The target is a DUF5348 domain-containing protein from Eubacteriales.

Target sequence: MLTGFLKTEKDGNVCVLSALNGGEKSVIKPGQYLYINVARGWIPVELKYSERENRLYFEHLPNLSVNGRMALVK

Starting binder sequence: SIESLIKELLEYRIKNPNLSPEEDAKAFKEKLEKFAESVGSENVDEILKEVVNSPEFDSKKMREAIEKQMSQ

The predicted pose of the binder on its target:
Amino acid sequence: MLTGFLKTEKDGNVCVLSALNGGEKSVIKPGQYLYINVARGWIPVELKYSERENRLYFEHLPNLSVNGRMALVK
Amino acid sequence: SIESLIKELLEYRIKNPNLSPEEDAKAFKEKLEKFAESVGSENVDEILKEVVNSPEFDSKKMREAIEKQMSQ
């Protein structure tokens, strides 16, 4: 289990970083599932890609930012 | 009610401690969709927004359950 912040990489991938200046890294791809922190809780979501908007988003929460959000991955 | 939906979501995770994130997400979505149908709403996204902003949504208890599931 890795807890950290989601970061959109310059190659378009999203990863979870355990620290802002280093630490463990796990790459997350569209179609993968993770837990994200939203307000007071942690919810399970699928990371998806929108061709129309050319961006990654969370299923059912398309208006939440991905970059900088706390997440849990296995 | 939103309160009863939150209770159902939490109880499901507690009763099913070995869920993968995928299994948890599918069950979570299914319960949201069933709740939307029961109240005549087509807007699952708004229901999810109400759930996560509710004071009954206990992040500590849910986080502990998730950490137990994912530590396996």
């Amino acid at each position: 289990m890795l807890t950290g912040f989601l970061k959109t990489e310059k190659d378009g991938n999203v990863c979870v970083l355990s620290a802002l200046n280093g630490g463990e890294k796990s790459v997350i791809k569209p179609g993968q599932y993770l837990y994200i922190n939203v307000a007071r809780g942690w919810i399970p979501v699928e990371l998806k890609y929108s061709e129309r908007e050319n961006r990654l988003y969370f299923e059912h929460l398309p208006n939440l930012s991905v970059n900088g959000r706390m997440a849990l991955v296995k | 009610s939103i309160e009863s939906l939150i209770k159902e979501l939490l109880e499901y995770r507690i009763k099913n401690p070995n869920l993968s994130p995928e299994e948890d997400a599918k069950a979570f979505k299914e319960k949201l969709e069933k709740f939307a149908e029961s109240v005549g709403s087509e807007n699952v996204d708004e229901i999810l927004k109400e759930v996560v902003n509710s004071p009954e949504f206990d992040s500590k208890k849910m986080r502990e359950a998730i950490e137990k599931q994912m530590s396996q």

All structures here are computer models, and every effect on binding is predicted from them rather than measured.

The first round changes binder arginine 63 to isoleucine. In silico, this should lower affinity for the target, so the starting design remains the reference. Arg63, in helix 4, lies against target Trp42, whereas the variant has no reliable placement. A short, branched side chain may replace that contact poorly.

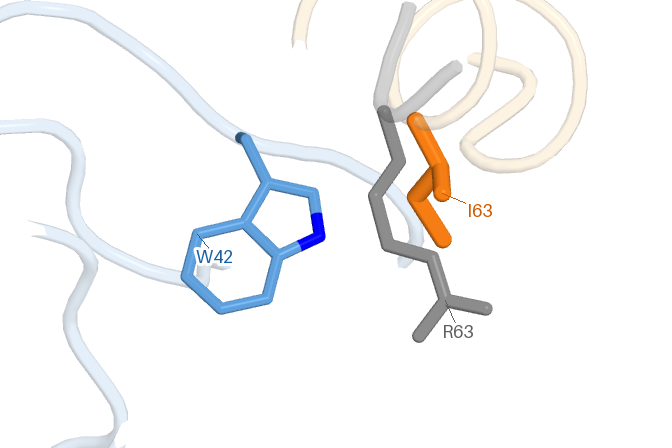
Arginine 63 to isoleucine beside target Trp42, with the old side chain gray, the new one orange and target residues blue. Each close-up shows one of several predicted models, with close polar atoms joined by dashes; only those that persist from model to model count as bonds in the text.

Scoring of lysine 49 to serine with isoleucine 66 to valine places the pair above the reference in predicted binding, and both are kept. Position 49 makes no steady contact either way, and Val66, in helix 4, still meets target Tyr35 and Trp42. Binder Arg13 and Glu67 gain hydrogen bonds to target Trp42, and binder Asp58 gains a salt bridge with target Arg40. Neither edit can be credited alone.

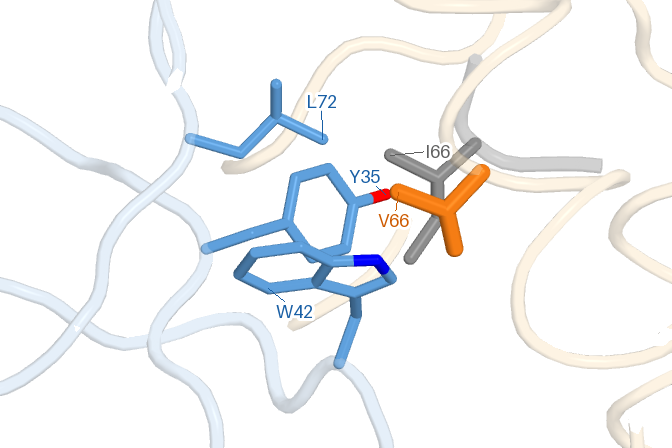
Isoleucine 66 to valine with target Tyr35, Trp42 and Leu72.

If aspartate 24 to tyrosine and phenylalanine 57 to tyrosine are applied to the binder, binding is predicted to go down. Position 24, in helix 2, loses its hydrogen bond to target Tyr35 and its packing there and on Pro44. The binder sits differently, with loop residue 57 moving from target Gly41 and Ile43 to Pro44, His60 and Leu61.

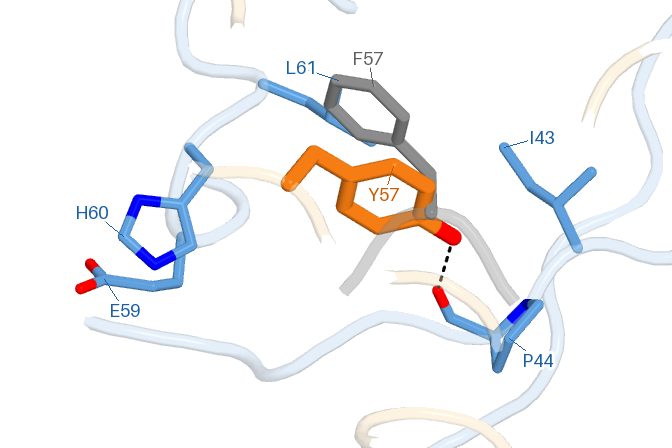
Phenylalanine 57 to tyrosine near target Pro44, His60 and Leu61, with the old binder laid onto the new pose.

If glutamate 22 to isoleucine accompanies phenylalanine 57 to tyrosine, the binder is expected to bind far worse. In the reference, Glu22 rests on target Tyr33 and Phe57 on target Gly41 and Ile43; the variant cannot be placed with confidence. Both designs with Tyr57 lose ground, which casts suspicion on its hydroxyl without isolating it.

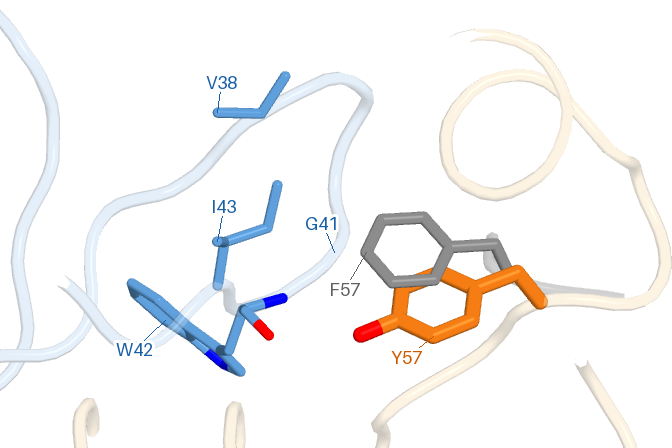
Phenylalanine 57 to tyrosine near target Gly41 and Ile43, with the variant laid onto the earlier pose.

In silico, arginine 63 to glutamine should lower affinity. Gln63 still reaches target Trp42, but binder Asp58 loses its salt bridge with target Arg40, and binder Glu67 its hydrogen bond to target Trp42. Arginine may help to position these acidic neighbors.

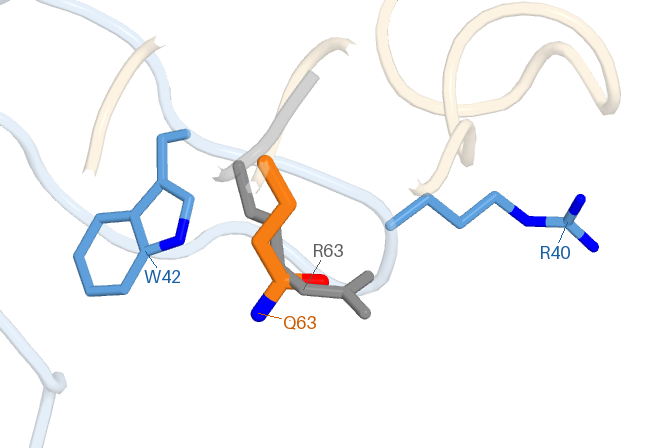
Arginine 63 to glutamine with target Arg40 and Trp42.

Scoring of glutamine 69 to tryptophan predicts binding level with the reference, which stays unchanged. This helix 4 position trades a hydrogen bond to target Tyr35 for glancing contact with Tyr35 and Lys74, while binder Ser71 picks up target Met1. Loss and gain may cancel.

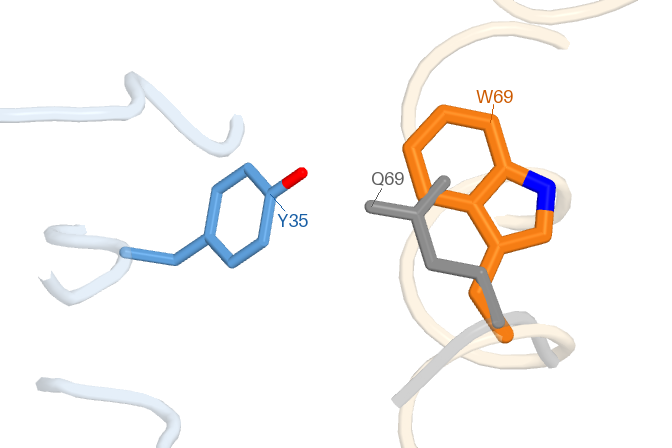
Glutamine 69 to tryptophan beside target Tyr35.

If proline 21 to phenylalanine is applied, predicted binding falls sharply. Pro21, in helix 2, fits against target Tyr33, Leu34 and Tyr35, and no dependable arrangement emerges for the variant. That strand surface probably suits a compact ring better than a bulky aromatic group.

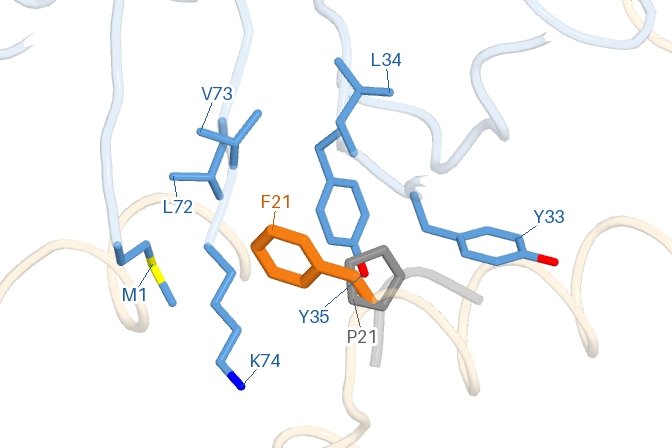
Proline 21 to phenylalanine with target Tyr33, Leu34 and Tyr35.

If the edits phenylalanine 57 to leucine and methionine 70 to arginine are made, the binder is expected to bind worse. Leu57 keeps target Ile43 but loses Gly41. Met70, in helix 4, nestles among target Met1, Tyr35, Leu72, Val73 and Lys74, whereas Arg70 holds no steady contact, plausibly because its charge suits this largely nonpolar patch poorly. Binder residues 63, 66 and 67 also lose contacts, although Val52 gains target Leu61.

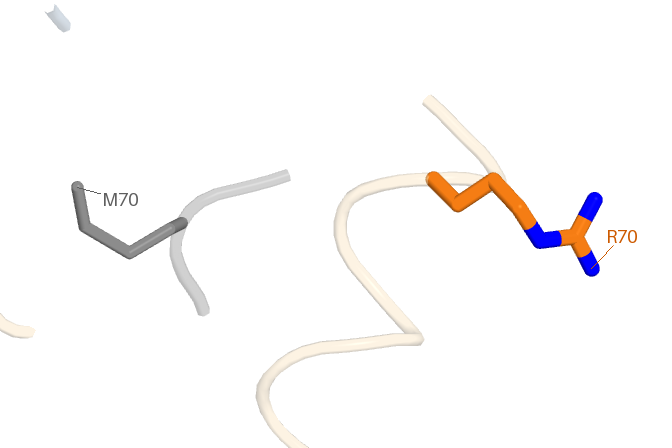
Methionine 70 to arginine, with the old binder laid onto the new pose and no target residue close enough to draw.

In silico, arginine 63 to threonine should weaken binding. Thr63 retains the packing against target Trp42, but binder Glu67 again loses its hydrogen bond there, consistent with a supporting role for arginine in this reference.

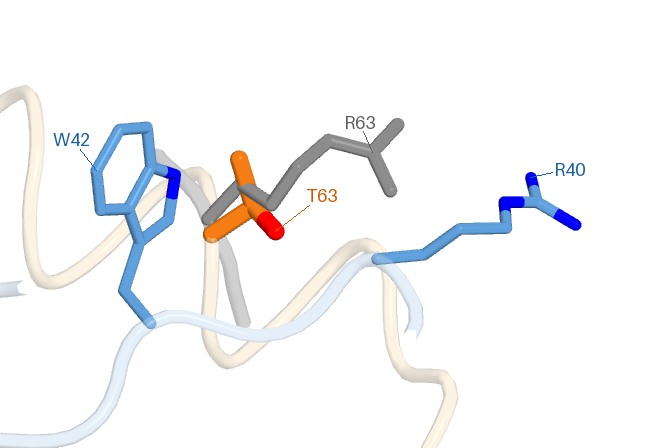
Arginine 63 to threonine with target Arg40 and Trp42.

Scoring of aspartate 58 to glycine places its predicted binding above the reference, and the edit is carried forward. This loop residue gives up its packing and salt bridge with target Arg40 and now only brushes Arg40 and Gly41. The contacts do not explain the gain, though glycine may let the loop relax.

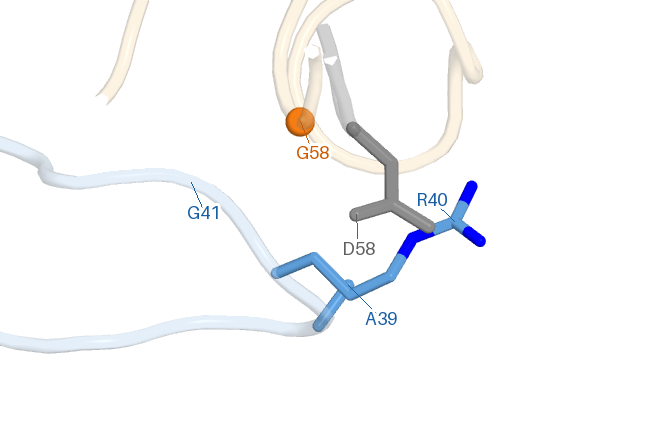
Aspartate 58 to glycine with target Ala39, Arg40 and Gly41.

If alanine 25 to arginine is applied, binding is predicted to stay flat, and alanine is retained. Arg25, in helix 2, preserves the packing on target Tyr33 and Pro44 and adds hydrogen bonds to the backbone of target Pro44 and Glu59. The cost of ordering a long side chain may offset them.

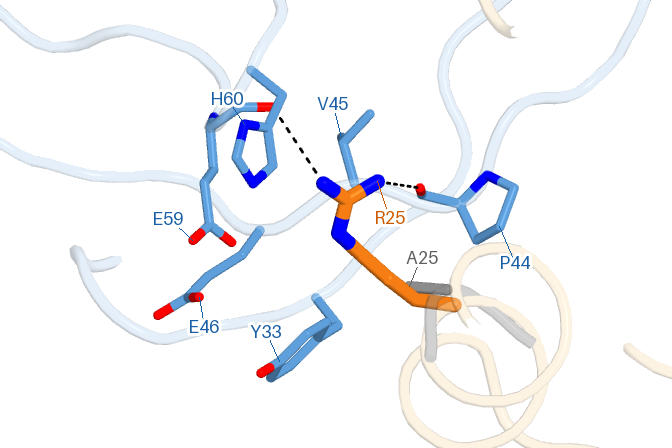
Alanine 25 to arginine with target Tyr33, Pro44 and Glu59.

If leucine 48 to serine and valine 52 to isoleucine are introduced together, the binder is expected to bind better, and this design becomes the reference. Both lie in helix 3. Where Leu48 touches only target Leu61, Ser48 also meets His60 and hydrogen bonds to its backbone. Position 52 keeps target Val38 and exchanges Ile43 for Leu61 and Leu64. Binder Ala25, Lys29 and Asp45 gain target Val45, Glu59 and Pro62, respectively, while binder Phe28 loses target Pro44. Pairing a small polar residue with a larger hydrophobic one appears to settle the helix against this target loop.

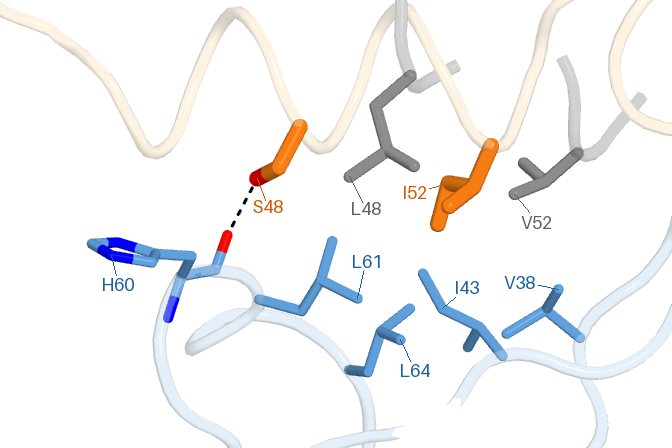
Leucine 48 to serine and valine 52 to isoleucine with target Val38, His60, Leu61 and Leu64.

The next round revisits arginine 63 to glutamine. In silico, it should not alter affinity, and arginine stays. Either residue only grazes target Arg40, which binder Phe57 also contacts in the variant. Arg63 no longer lies on target Trp42, which may explain why the same edit is now tolerated.

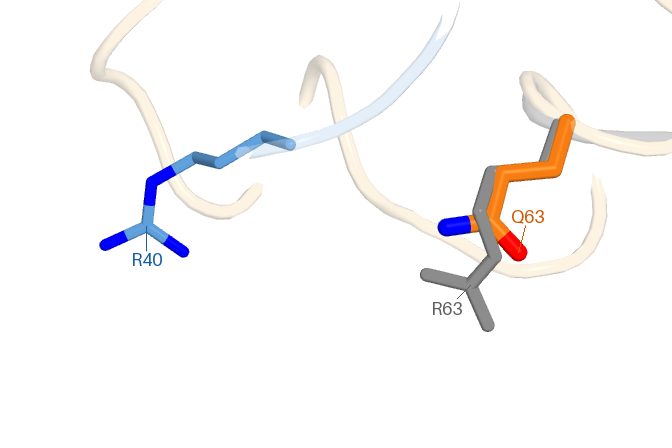
Arginine 63 to glutamine beside target Arg40.

Scoring of arginine 13 to lysine predicts stronger binding than the reference, and the edit is adopted. Both side chains, in helix 1, make only marginal contact with target Pro44. Binder Phe57 gains target Arg40, but that brought no benefit in the previous round, so the contacts leave this result unexplained.

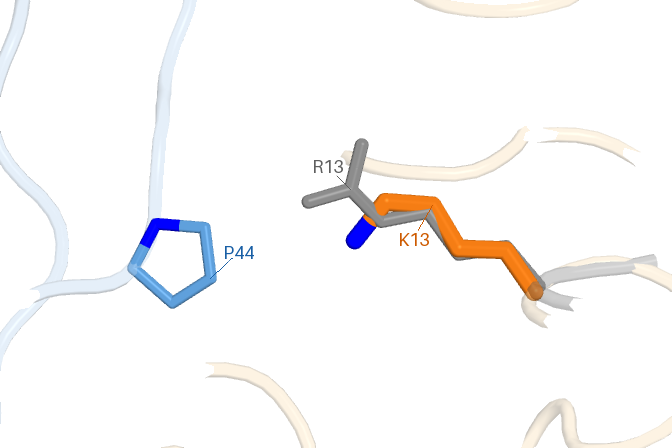
Arginine 13 to lysine beside target Pro44.

If serine 20 to isoleucine and aspartate 24 to glutamine are applied, binding is predicted to drop steeply. Loop residue Ser20 scarcely reaches target Tyr35, while Asp24 hydrogen bonds to it; the variant yields no trustworthy complex. Disturbing that bond is a plausible cause, although position 24 is never edited alone.

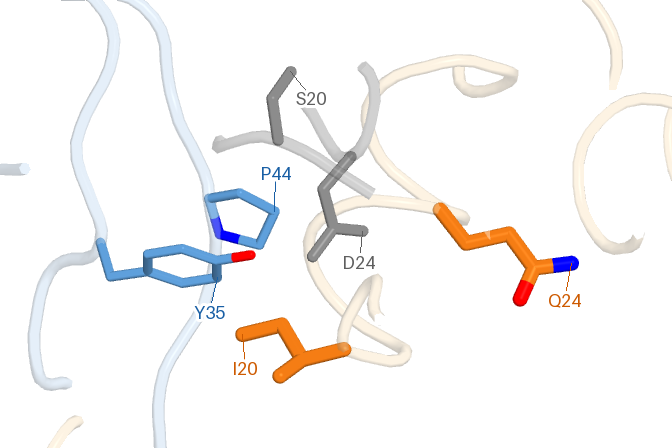
Serine 20 to isoleucine and aspartate 24 to glutamine near target Tyr35 and Pro44, with the variant laid onto the earlier pose.

If the edit glutamate 22 to phenylalanine is made, the binder is expected to bind worse. Phe22 lies on target Tyr33 as glutamate does, but binder Glu33 loses a hydrogen bond to target His60. Bringing two aromatic rings together seems to offer no advantage here.

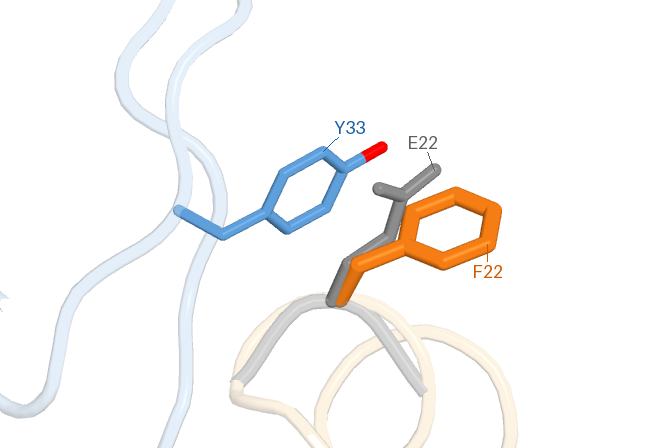
Glutamate 22 to phenylalanine beside target Tyr33.

In silico, isoleucine 52 to leucine with phenylalanine 57 to arginine should greatly lower affinity. Ile52 fits against target Val38, Leu61 and Leu64, and Phe57 against target Arg40 and Ile43, but the variant has no convincing placement. Altered shape at 52, repulsion between binder Arg57 and target Arg40, or both could be responsible.

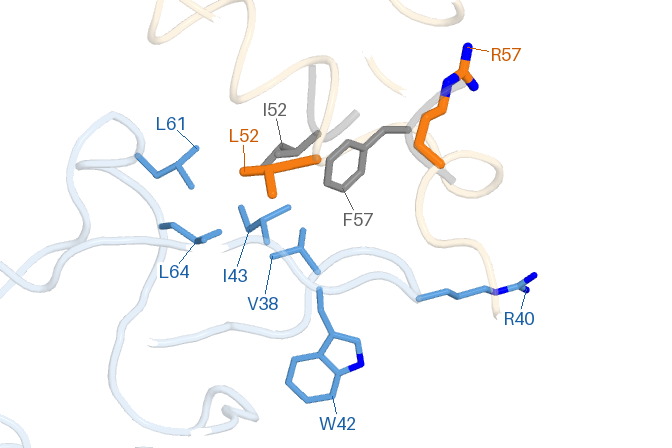
Isoleucine 52 to leucine and phenylalanine 57 to arginine with target Val38, Arg40, Ile43, Leu61 and Leu64.

Scoring of proline 55 to aspartate with glutamine 69 to glutamate puts predicted binding far below the reference. Loop position 55 loses its packing on target Arg40, and position 69 its backbone hydrogen bond to target Lys74. Binder Asn53 and Phe57 also release target Arg40, and binder Glu33 releases target His60. Neither new acid forms a salt bridge, and removing proline may reshape the loop.

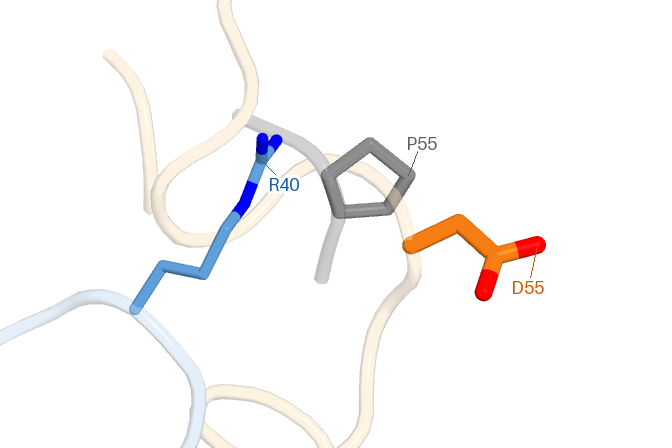
Proline 55 to aspartate beside target Arg40.

The best design carries Lys13, Ser48, Ser49, Ile52, Gly58 and Val66. It is predicted to bind far better than the starting binder, with a confidently modeled interface.

Final binder sequence: SIESLIKELLEYKIKNPNLSPEEDAKAFKEKLEKFAESVGSENVDEISSEVINSPEFGSKKMREAVEKQMSQ

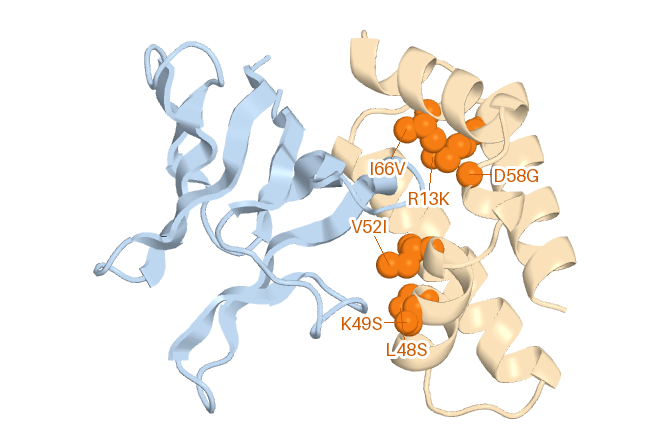
The final complex, with the target pale blue, the binder pale orange and side chains that differ from the start as orange spheres.

Against target Tyr33, Tyr35 and Pro44, the predictions favor a binder with compact Pro21, glutamate at 22 and hydrogen-bonding Asp24, with either alanine or arginine at 25. They favor nonpolar Val66 and Met70 over target Tyr35 and Trp42. Along the target loop from His60 to Leu64, they prefer small, polar Ser48 paired with branched, hydrophobic Ile52. Near target Arg40 and Ile43, they favor a binder loop bearing Pro55, Phe57 and flexible Gly58. They disfavor phenylalanine at binder positions 21 and 22 and, on the evidence of paired edits only, replacing Asp24 or Phe57, placing arginine at 70, or adding acids at 55 and 69. Extra hydrogen bonds and salt bridges do not by themselves ensure better predicted binding.